# Mutations in a minibinder against a Bacillota DUF5717 domain-containing protein

Target, a DUF5717 domain-containing protein (possibly a single domain of it): MTVSERIPFSGFLLPLQAGYTYSCDRRTTDGMELLFIFREDGHSRYYFESEMEEFDRKAASDTHTLTVYPRPDGDGEVSLLHRKRAATDRFFFFRLTKPGVTLTGEMCLWEDESPIGTGLPMLFDFLNEVKIL

Starting binder: LSRSTTDPAVLAALRKFLEKLLKQWAEVIAELAAEIEESGDPSENEIRDYLDVVKRYKRVKEVYDRVFG

The predicted pose of the binder on its target:
């Protein structure tokens, strides 16, 4: 992965891949800070909220499937949540967990992408370039 | 550093992204609402999932309207 810059968000430096851009909104009326990472043609890839409460609720819920993967080239685990009824949903939650670090976000899959064959390798590449502020 | 909402090229890409995102979530919302209506006795988790997507849609719609409305 070619990293053009890193974006400070929620105590992390998130990698911006070449061909991608981002937007950060720090002014929602409910106090949430949002980060959108998307291609320069407008296709989405990542979405972050400053407080990601939904993950734990969804991990305990029967509406979502939780899958946990060890990282092939790092410490810790990557957890994925995706809605069991996925016909129109192109987003799934992910969480990187390692000692002293928890990063939660969402990854968007495009129509021709599979979660395992395409999505998971991309996510590992992204997470391997994350740094802590 | 910020490729924020002031760069015209970033703004054009952001508009396309937010419109597509809102459309995708609107489709999920409609699908979940239809399932709840058809159920007759939907679970608390199903209702919560629907409401969570609506909340996220509204949050992002607020951003869209503020920037492009």
């Amino acid at each position: 992965m070619t990293v053009s810059e890193r974006i400070p968000f929620s105590g992390f430096l998130l990698p911006l891949q070449a061909g991608y851009t981002y937007s950060c909104d720090r002014r929602t009326t409910d106090g949430m800070e949002l980060l959108f990472i998307f291609r320069e043609d407008g296709h989405s890839r990542y979405y972050f909220e400053s407080e990601m409460e939904e993950f734990d609720r969804k991990a305990a819920s029967d509406t979502h499937t939780l899958t946990v993967y060890p990282r092939p080239d790092g410490d810790g685990e990557v957890s994925l949540l995706h809605r069991k009824r996925a016909a129109t949903d192109r987003f799934f939650f992910f969480r990187l967990t390692k000692p002293g670090v928890t990063l939660t976000g969402e990854m968007c899959l495009w129509e021709d992408e599979s979660p395992i064959g395409t999505g998971l390798p991309m996510l590992f590449d992204f997470l391997n370039e994350v740094k802590i502020l | 550093l910020s490729r924020s909402t002031t760069d015209p090229a970033v703004l054009a890409a952001l508009r396309k992204f937010l419109e597509k995102l809102l459309k995708q979530w609107a489709e999920v919302i409609a699908e979940l609402a239809a399932e709840i209506e058809e159920s007759g006795d939907p679970s608390e988790n199903e209702i919560r999932d629907y409401l969570d997507v609506v909340k996220r849609y509204k949050r992002v719609k607020e951003v869209y309207d503020r920037v492009f409305g």

All structures and mutation effects described here were inferred from computational predictions, not measured.

## Candidate 1: R3->K, F17->Q, E27->S, D49->L

In the starting binder, R3 formed a salt bridge with target E5, F17 lay against target F36, F38, G42 and S44, E27 grazed target T88, and D49 paired with target K58 and R83. Mutating all four was predicted to be strongly deleterious, so the starting binder remained the incumbent. The candidate could not be placed reliably on the target. Loss of aromatic packing or of D49's charge pairing may have contributed.

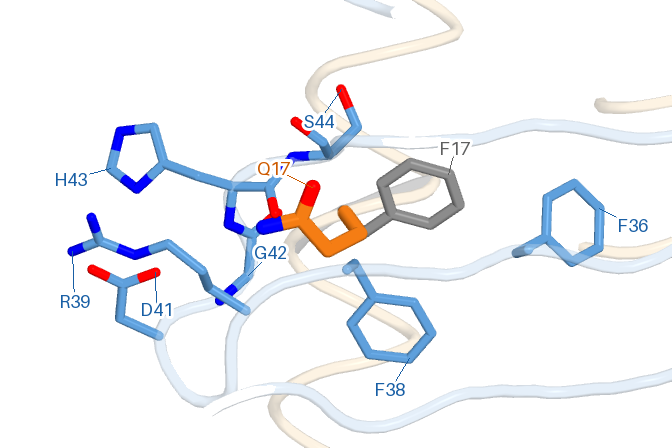
F17->Q overlaid on the starting pose, with the old side chain gray, the new one orange, and target residues including F36, F38 and S44 blue. Each close-up shows one of several predicted models, with close polar atoms joined by dashes; only those that persist from model to model count as bonds in the text.

## Candidate 2: K16->R, W25->Y, V28->I

Binder K16 skimmed target D41 and G42, W25 rested on target Y47, and V28 met target T88 and D89. The combination was predicted to be deleterious and was dropped. Y25 hydrogen-bonded to target E106, both Y25 and I28 reached target F91, and R16 stayed peripheral. These contacts did not explain the decline.

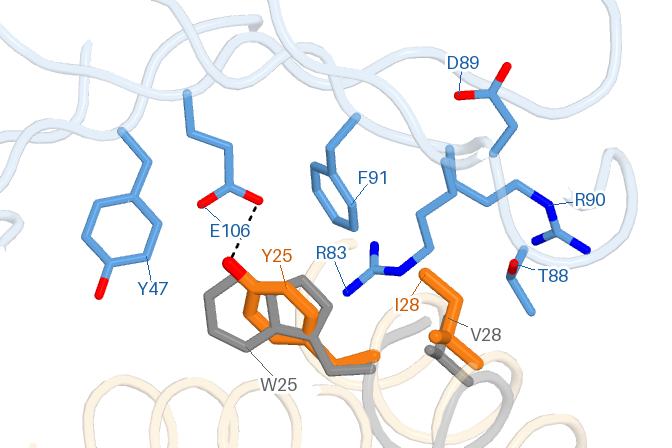
W25->Y and V28->I near target Y47, T88, F91 and E106.

## Candidate 3: V10->I, F17->H, K20->F, R48->Q

Binder V10 made only glancing contacts, F17 covered target F36 and F38, K20 hydrogen-bonded to target H43, and R48 sat against target R57. Predicted to be beneficial, this set became the incumbent. H17 kept the aromatic packing and added a hydrogen bond to target S44, while F20 settled against target S44, C108 and W110. Q48 still touched target R57, without the repulsion between two arginines. Any of these could have helped.

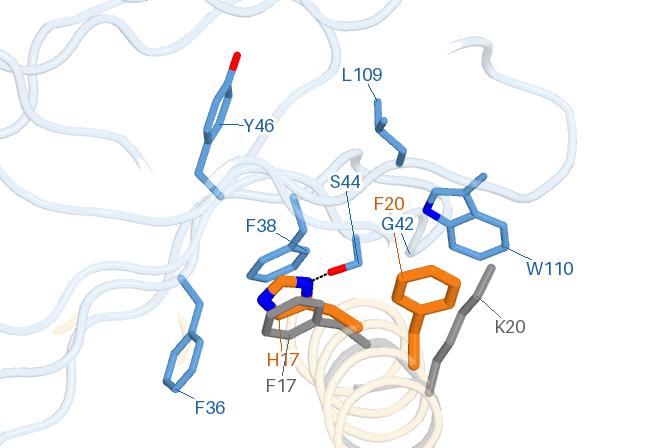
F17->H and K20->F with target F36, F38, S44 and W110.

## Candidate 4: S4->F, F20->H, Q24->V

Binder S4 brushed target Y22, F20 contacted target S44, C108 and W110, and Q24 leaned on target F91. The mutations were predicted to be neutral and were not kept. F4 reached target D25, V24 retained target F91, and H20 exchanged packing against target C108 for a hydrogen bond to target S44. Gains and losses may have balanced.

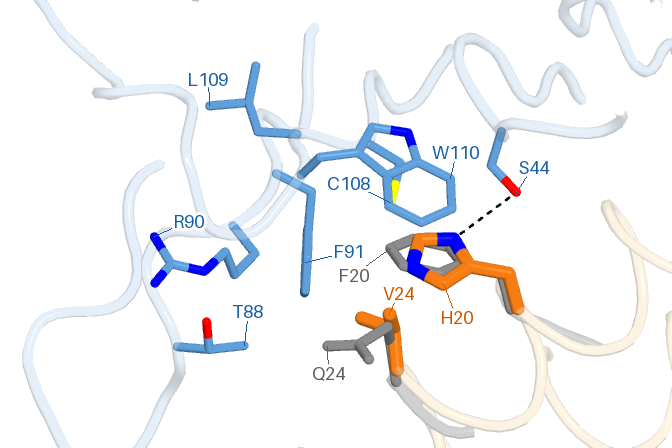
F20->H and Q24->V beside target S44, F91, C108 and W110.

## Candidate 5: L18->R, E31->A

Binder L18 lay on target F36, and E31 hydrogen-bonded to the target loop at A87 and T88. This pair was predicted to be beneficial and was carried forward. R18 preserved the contact with target F36 and bonded to target S23, whereas A31 gave up the loop bonds. Arginine's long stem and polar tip may have suited this mixed surface, though neither mutation was tested alone.

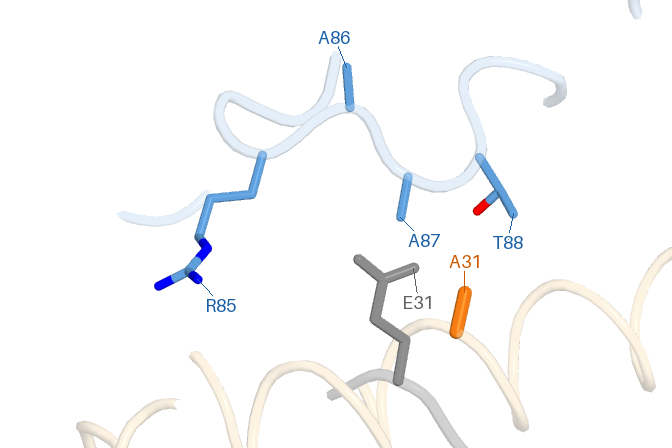
E31->A beside target R85, A86, A87 and T88.

## Candidate 6: L14->F, W25->Y, A31->E

In the incumbent, L14 scarcely reached target S23 and F38, W25 rested on target F91, and A31 grazed target T88. The predicted effect was beneficial, making this the new incumbent. The larger F14 packed against target S23 and F38, and Y25 added a hydrogen bond to target E106. The restored E31 made little contact, and binder R18 lost its contacts with target S23 and F36. Better filling at 14 and the tyrosine hydroxyl were plausible contributors. Since W25->Y also appeared in candidate 2, the accompanying residues apparently mattered.

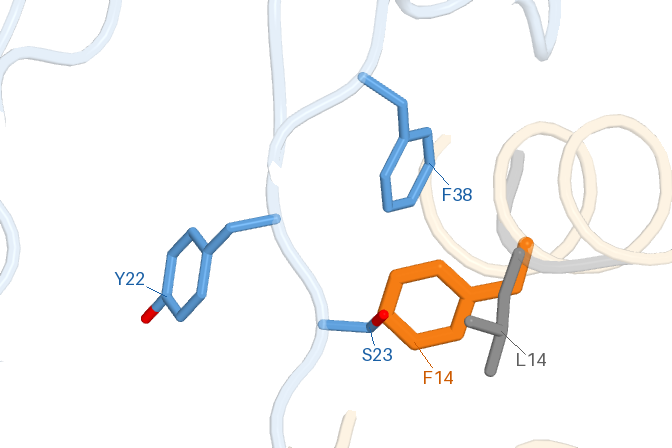
L14->F with target Y22, S23 and F38.

## Candidate 7: H17->F, Y25->F, R56->K

Binder H17 and Y25 hydrogen-bonded to target S44 and E106, respectively, while R56 lay on target Y47 and bridged target E54 and E106. Together the mutations were predicted to be strongly deleterious, and the incumbent stood. Both phenylalanines kept their packing but lost the side-chain hydrogen bonds. K56 kept the salt bridges but left target Y47. Preserving ring shape and charge was seemingly not enough.

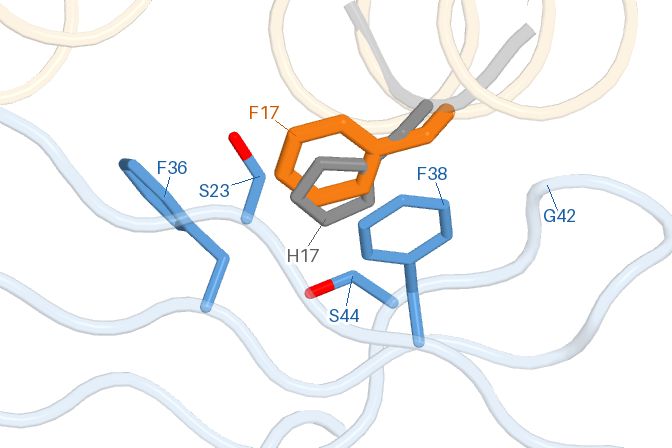
H17->F among target F36, F38, G42 and S44.

## Candidate 8: Y25->W, L32->D, R59->Q

Binder Y25 engaged target F91 and E106, L32 touched target R83, and R59 lay against target L34 and the similarly charged R27. This candidate was predicted to be deleterious and was set aside. D32 formed a salt bridge with target R83 and Q59 removed the like-charge pairing. However, W25 lacked the bond to target E106 and Q59 no longer reached target L34, losses that may have outweighed the improved charge matching.

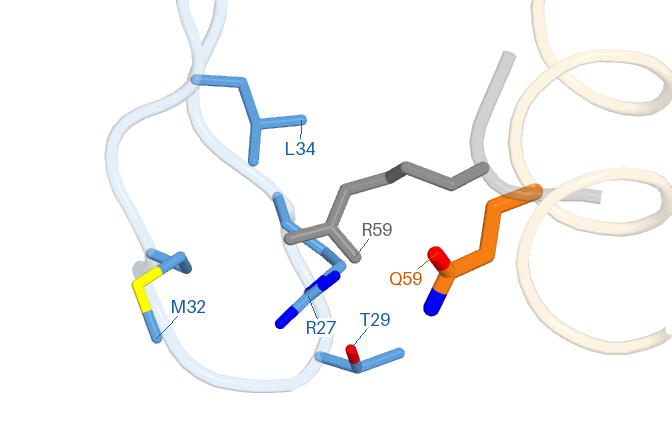
R59->Q near target R27, M32 and L34.

## Candidate 9: L1->A, R3->K, L21->I, Y64->F

Binder L1 was peripheral, whereas R3 hydrogen-bonded along the target strand at T21, Y22 and C24. Binder L21 contacted target F36, S44 and F91, and Y64 bonded to target S23. A deleterious effect was predicted, leaving the incumbent in place. K3 and F64 lost those hydrogen bonds, and I21 lost target S44. These conservative substitutions probably removed interactions that depended on exact side-chain shape and polar groups.

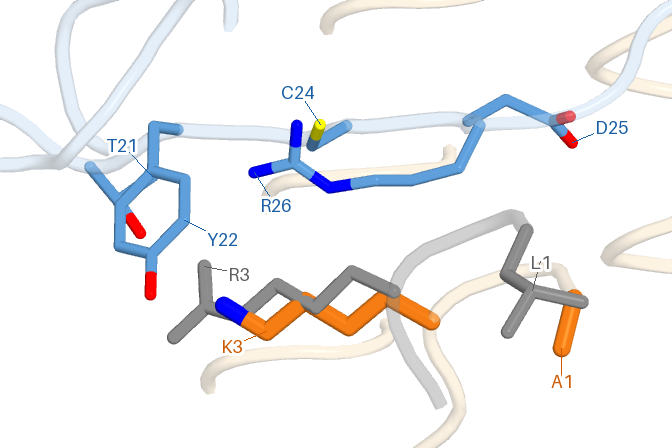
R3->K and L1->A along target T21, Y22, C24 and D25.

## Candidate 10: F14->E, S43->T

Binder F14 sat on target S23 and F38, and S43 lightly touched target D62. The pair was predicted to be deleterious and was discarded. T43 remained marginal. E14 occupied the phenylalanine's site but brought a negative charge near target D25, making repulsion and loss of the ring the likelier causes.

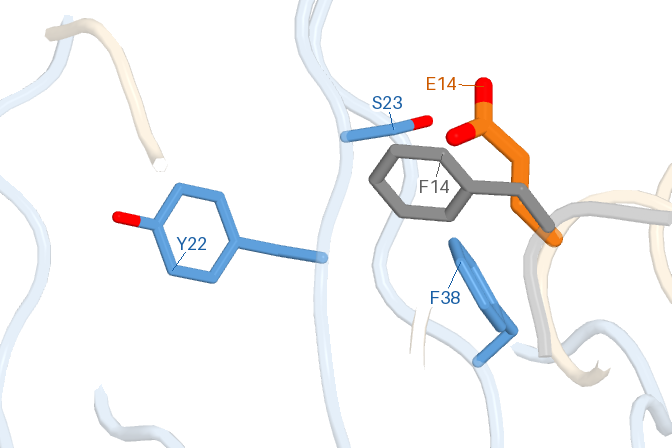
F14->E against target Y22, S23 and F38.

## Candidate 11: L21->Q, E35->W, N45->P, R56->Q

Binder L21 met target F36, S44 and F91, E35 touched target R85, N45 bonded to target D62, and R56 paired with target E54 and E106. These mutations were predicted to be strongly deleterious, and none was retained. W35 still reached target R85, but Q21, P45 and Q56 made only faint contacts. Removing the positive charge between two target glutamates was a likely cost, alongside the lost packing and hydrogen bond.

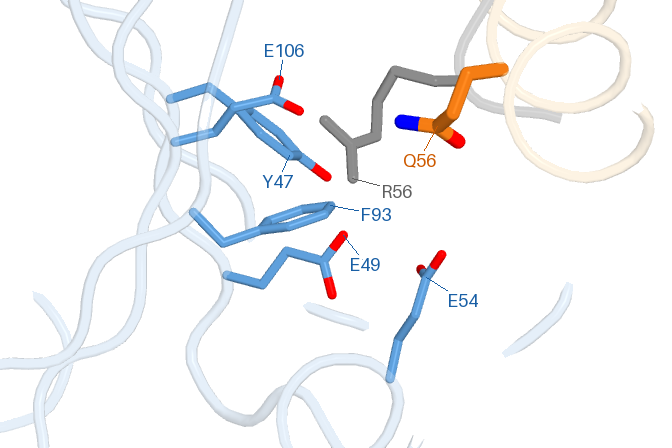
R56->Q with target Y47, E49, E54 and E106.

## Candidate 12: F20->H, Q24->V, E46->Q

Binder F20 covered target G42, H43, S44 and C108, Q24 touched target F91, and E46 formed a salt bridge with target R85. The incumbent held, as the set was predicted to be deleterious. H20 bonded to target S44, V24 shifted to target C108, and Q46 lost the salt bridge. The first two mutations had been part of neutral candidate 4, which cast suspicion on E46->Q, although the backgrounds differed.

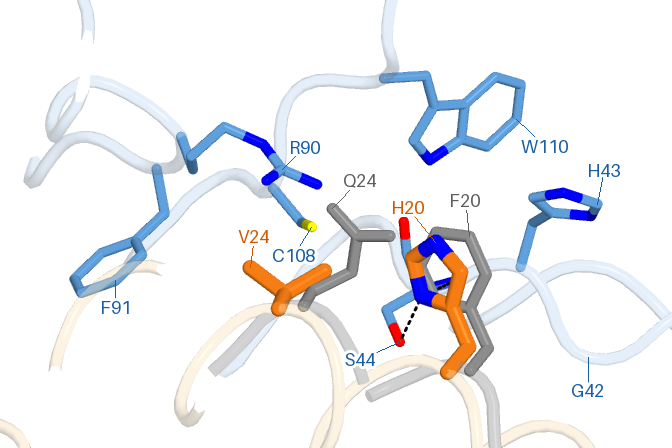
F20->H and Q24->V near target H43, S44, F91 and C108.

## Candidate 13: L1->E, S2->T, K16->A, L21->E

Binder L1 skirted the target, S2 bonded to target D25, K16 touched target D41, and L21 lay against target F36, S44 and F91. Predicted to be deleterious, the candidate was not adopted. E1, T2 and A16 made little or no contact, and E21 kept only target F36. Binder Q24 and V28 also lost target F91, and Y25 lost its bond to target E106, suggesting that a charge in this aromatic patch disturbed the first helix's fit.

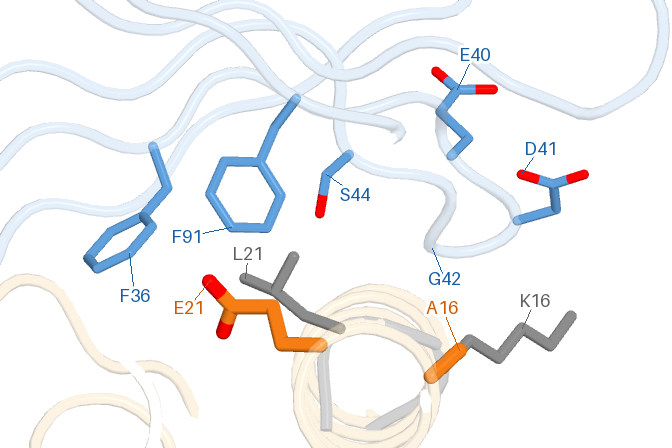
L21->E and K16->A with target F36, D41, S44 and F91.

## Candidate 14: L1->F, R59->Y

Binder L1 loosely approached target C24, D25 and R26, while R59 rested on target R27 and L34. The two aromatic substitutions were predicted to be deleterious and were dropped. Both Y59 and the F1 backbone hydrogen-bonded to target D25. Losses elsewhere may have counted for more: binder S2, L21 and Y25 lost interactions with target D25, F91 and E106, respectively.

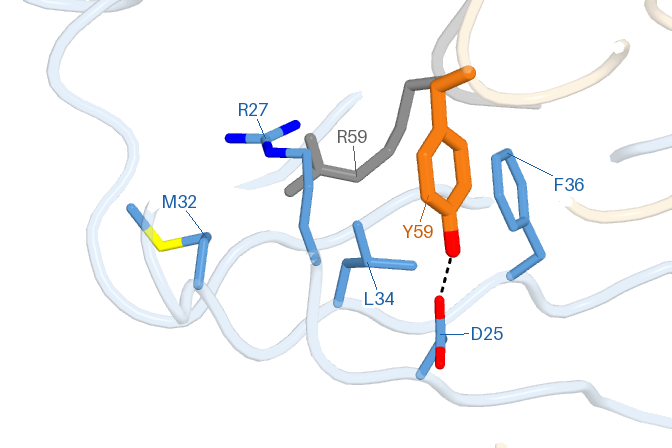
R59->Y beside target D25, R27 and L34.

## Candidate 15: F20->I, R59->W

Binder F20 spanned target G42, H43, S44 and C108, and R59 contacted target R27 and L34. The predicted effect was deleterious, so the incumbent was unchanged. W59 preserved the packing, but the smaller I20 reached only target G42 and H43, and binder Y25 lost its bond to target E106. Either loss could have contributed.

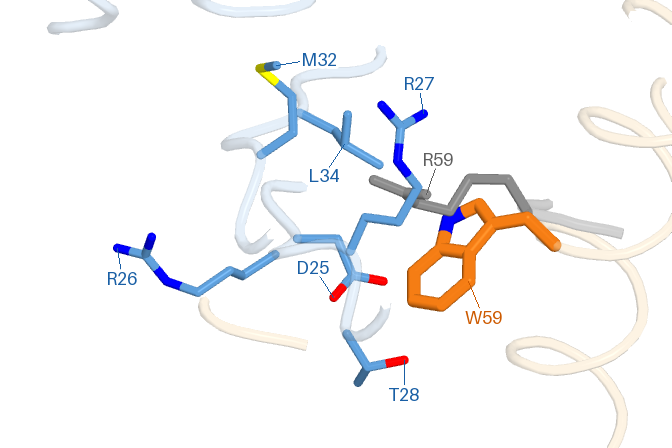
R59->W near target R27, M32 and L34.

## Candidate 16: L1->Q, H17->F, S39->A

Binder H17 sat against target F36 and F38 and hydrogen-bonded to target S44, while L1 and S39 had little or no target contact. This set was predicted to be strongly deleterious and was not kept. F17 packed much as histidine had but lacked its hydrogen bond, and Q1 and A39 stayed largely uninvolved. Together with candidate 7, this pointed to the histidine's polar ring as important, without isolating it.

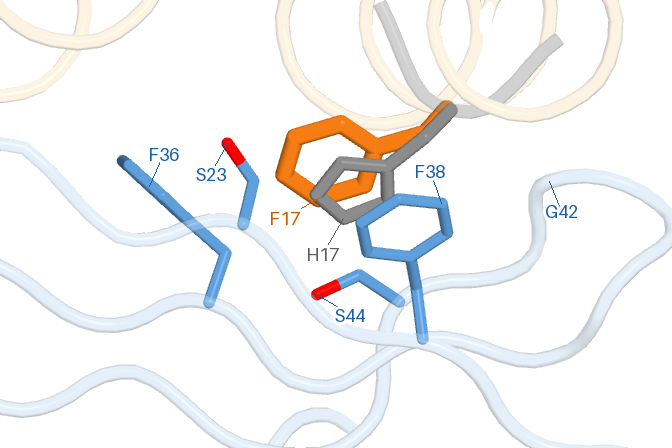
H17->F with target S23, F36, F38, G42 and S44.

## Retained mutations: V10->I, L14->F, F17->H, L18->R, K20->F, W25->Y, R48->Q

Candidate 6 was the best design overall. Its accumulated mutations were predicted to be strongly beneficial relative to the start, and its interface was modelled with confidence.

Final binder: LSRSTTDPAILAAFRKHREFLLKQYAEVIAELAAEIEESGDPSENEIQDYLDVVKRYKRVKEVYDRVFG

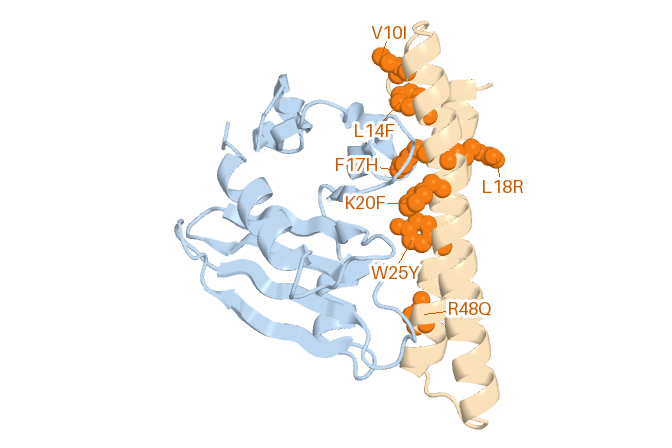
The final complex, with the target pale blue, the binder pale orange, and side chains that differ from the start as orange spheres.

## What the predictions favored

On the binder's first helix, the predictions favored hydrophobic packing combined with well-placed hydrogen bonds. F14 and L21 covered the target's aromatic surface at F38, F36 and F91, and F20 reached from the target's G42–S44 loop to C108. Binder positions 17 and 25 appeared to need rings with suitable polar groups: histidine for target S44 and tyrosine for target E106.

On the second helix, they favored complementary charges: binder R56 between target E54 and E106, and acidic E46, D49 and D52 facing target R85, R83, and R57 and K58, respectively. Uncharged Q48 avoided repulsion from target R57. Binder R3, Y64 and R66 supplied polar contacts along the target's T21–D25 strand.

The predictions disfavored candidates that put glutamate at binder position 14 or 21, shrank F20 in the final background, or replaced H17, Y25 or R56. Every candidate replacing binder R59 also fared worse, despite that residue's proximity to target R27. Because mutations always came in groups, these preferences remained inferences about individual positions.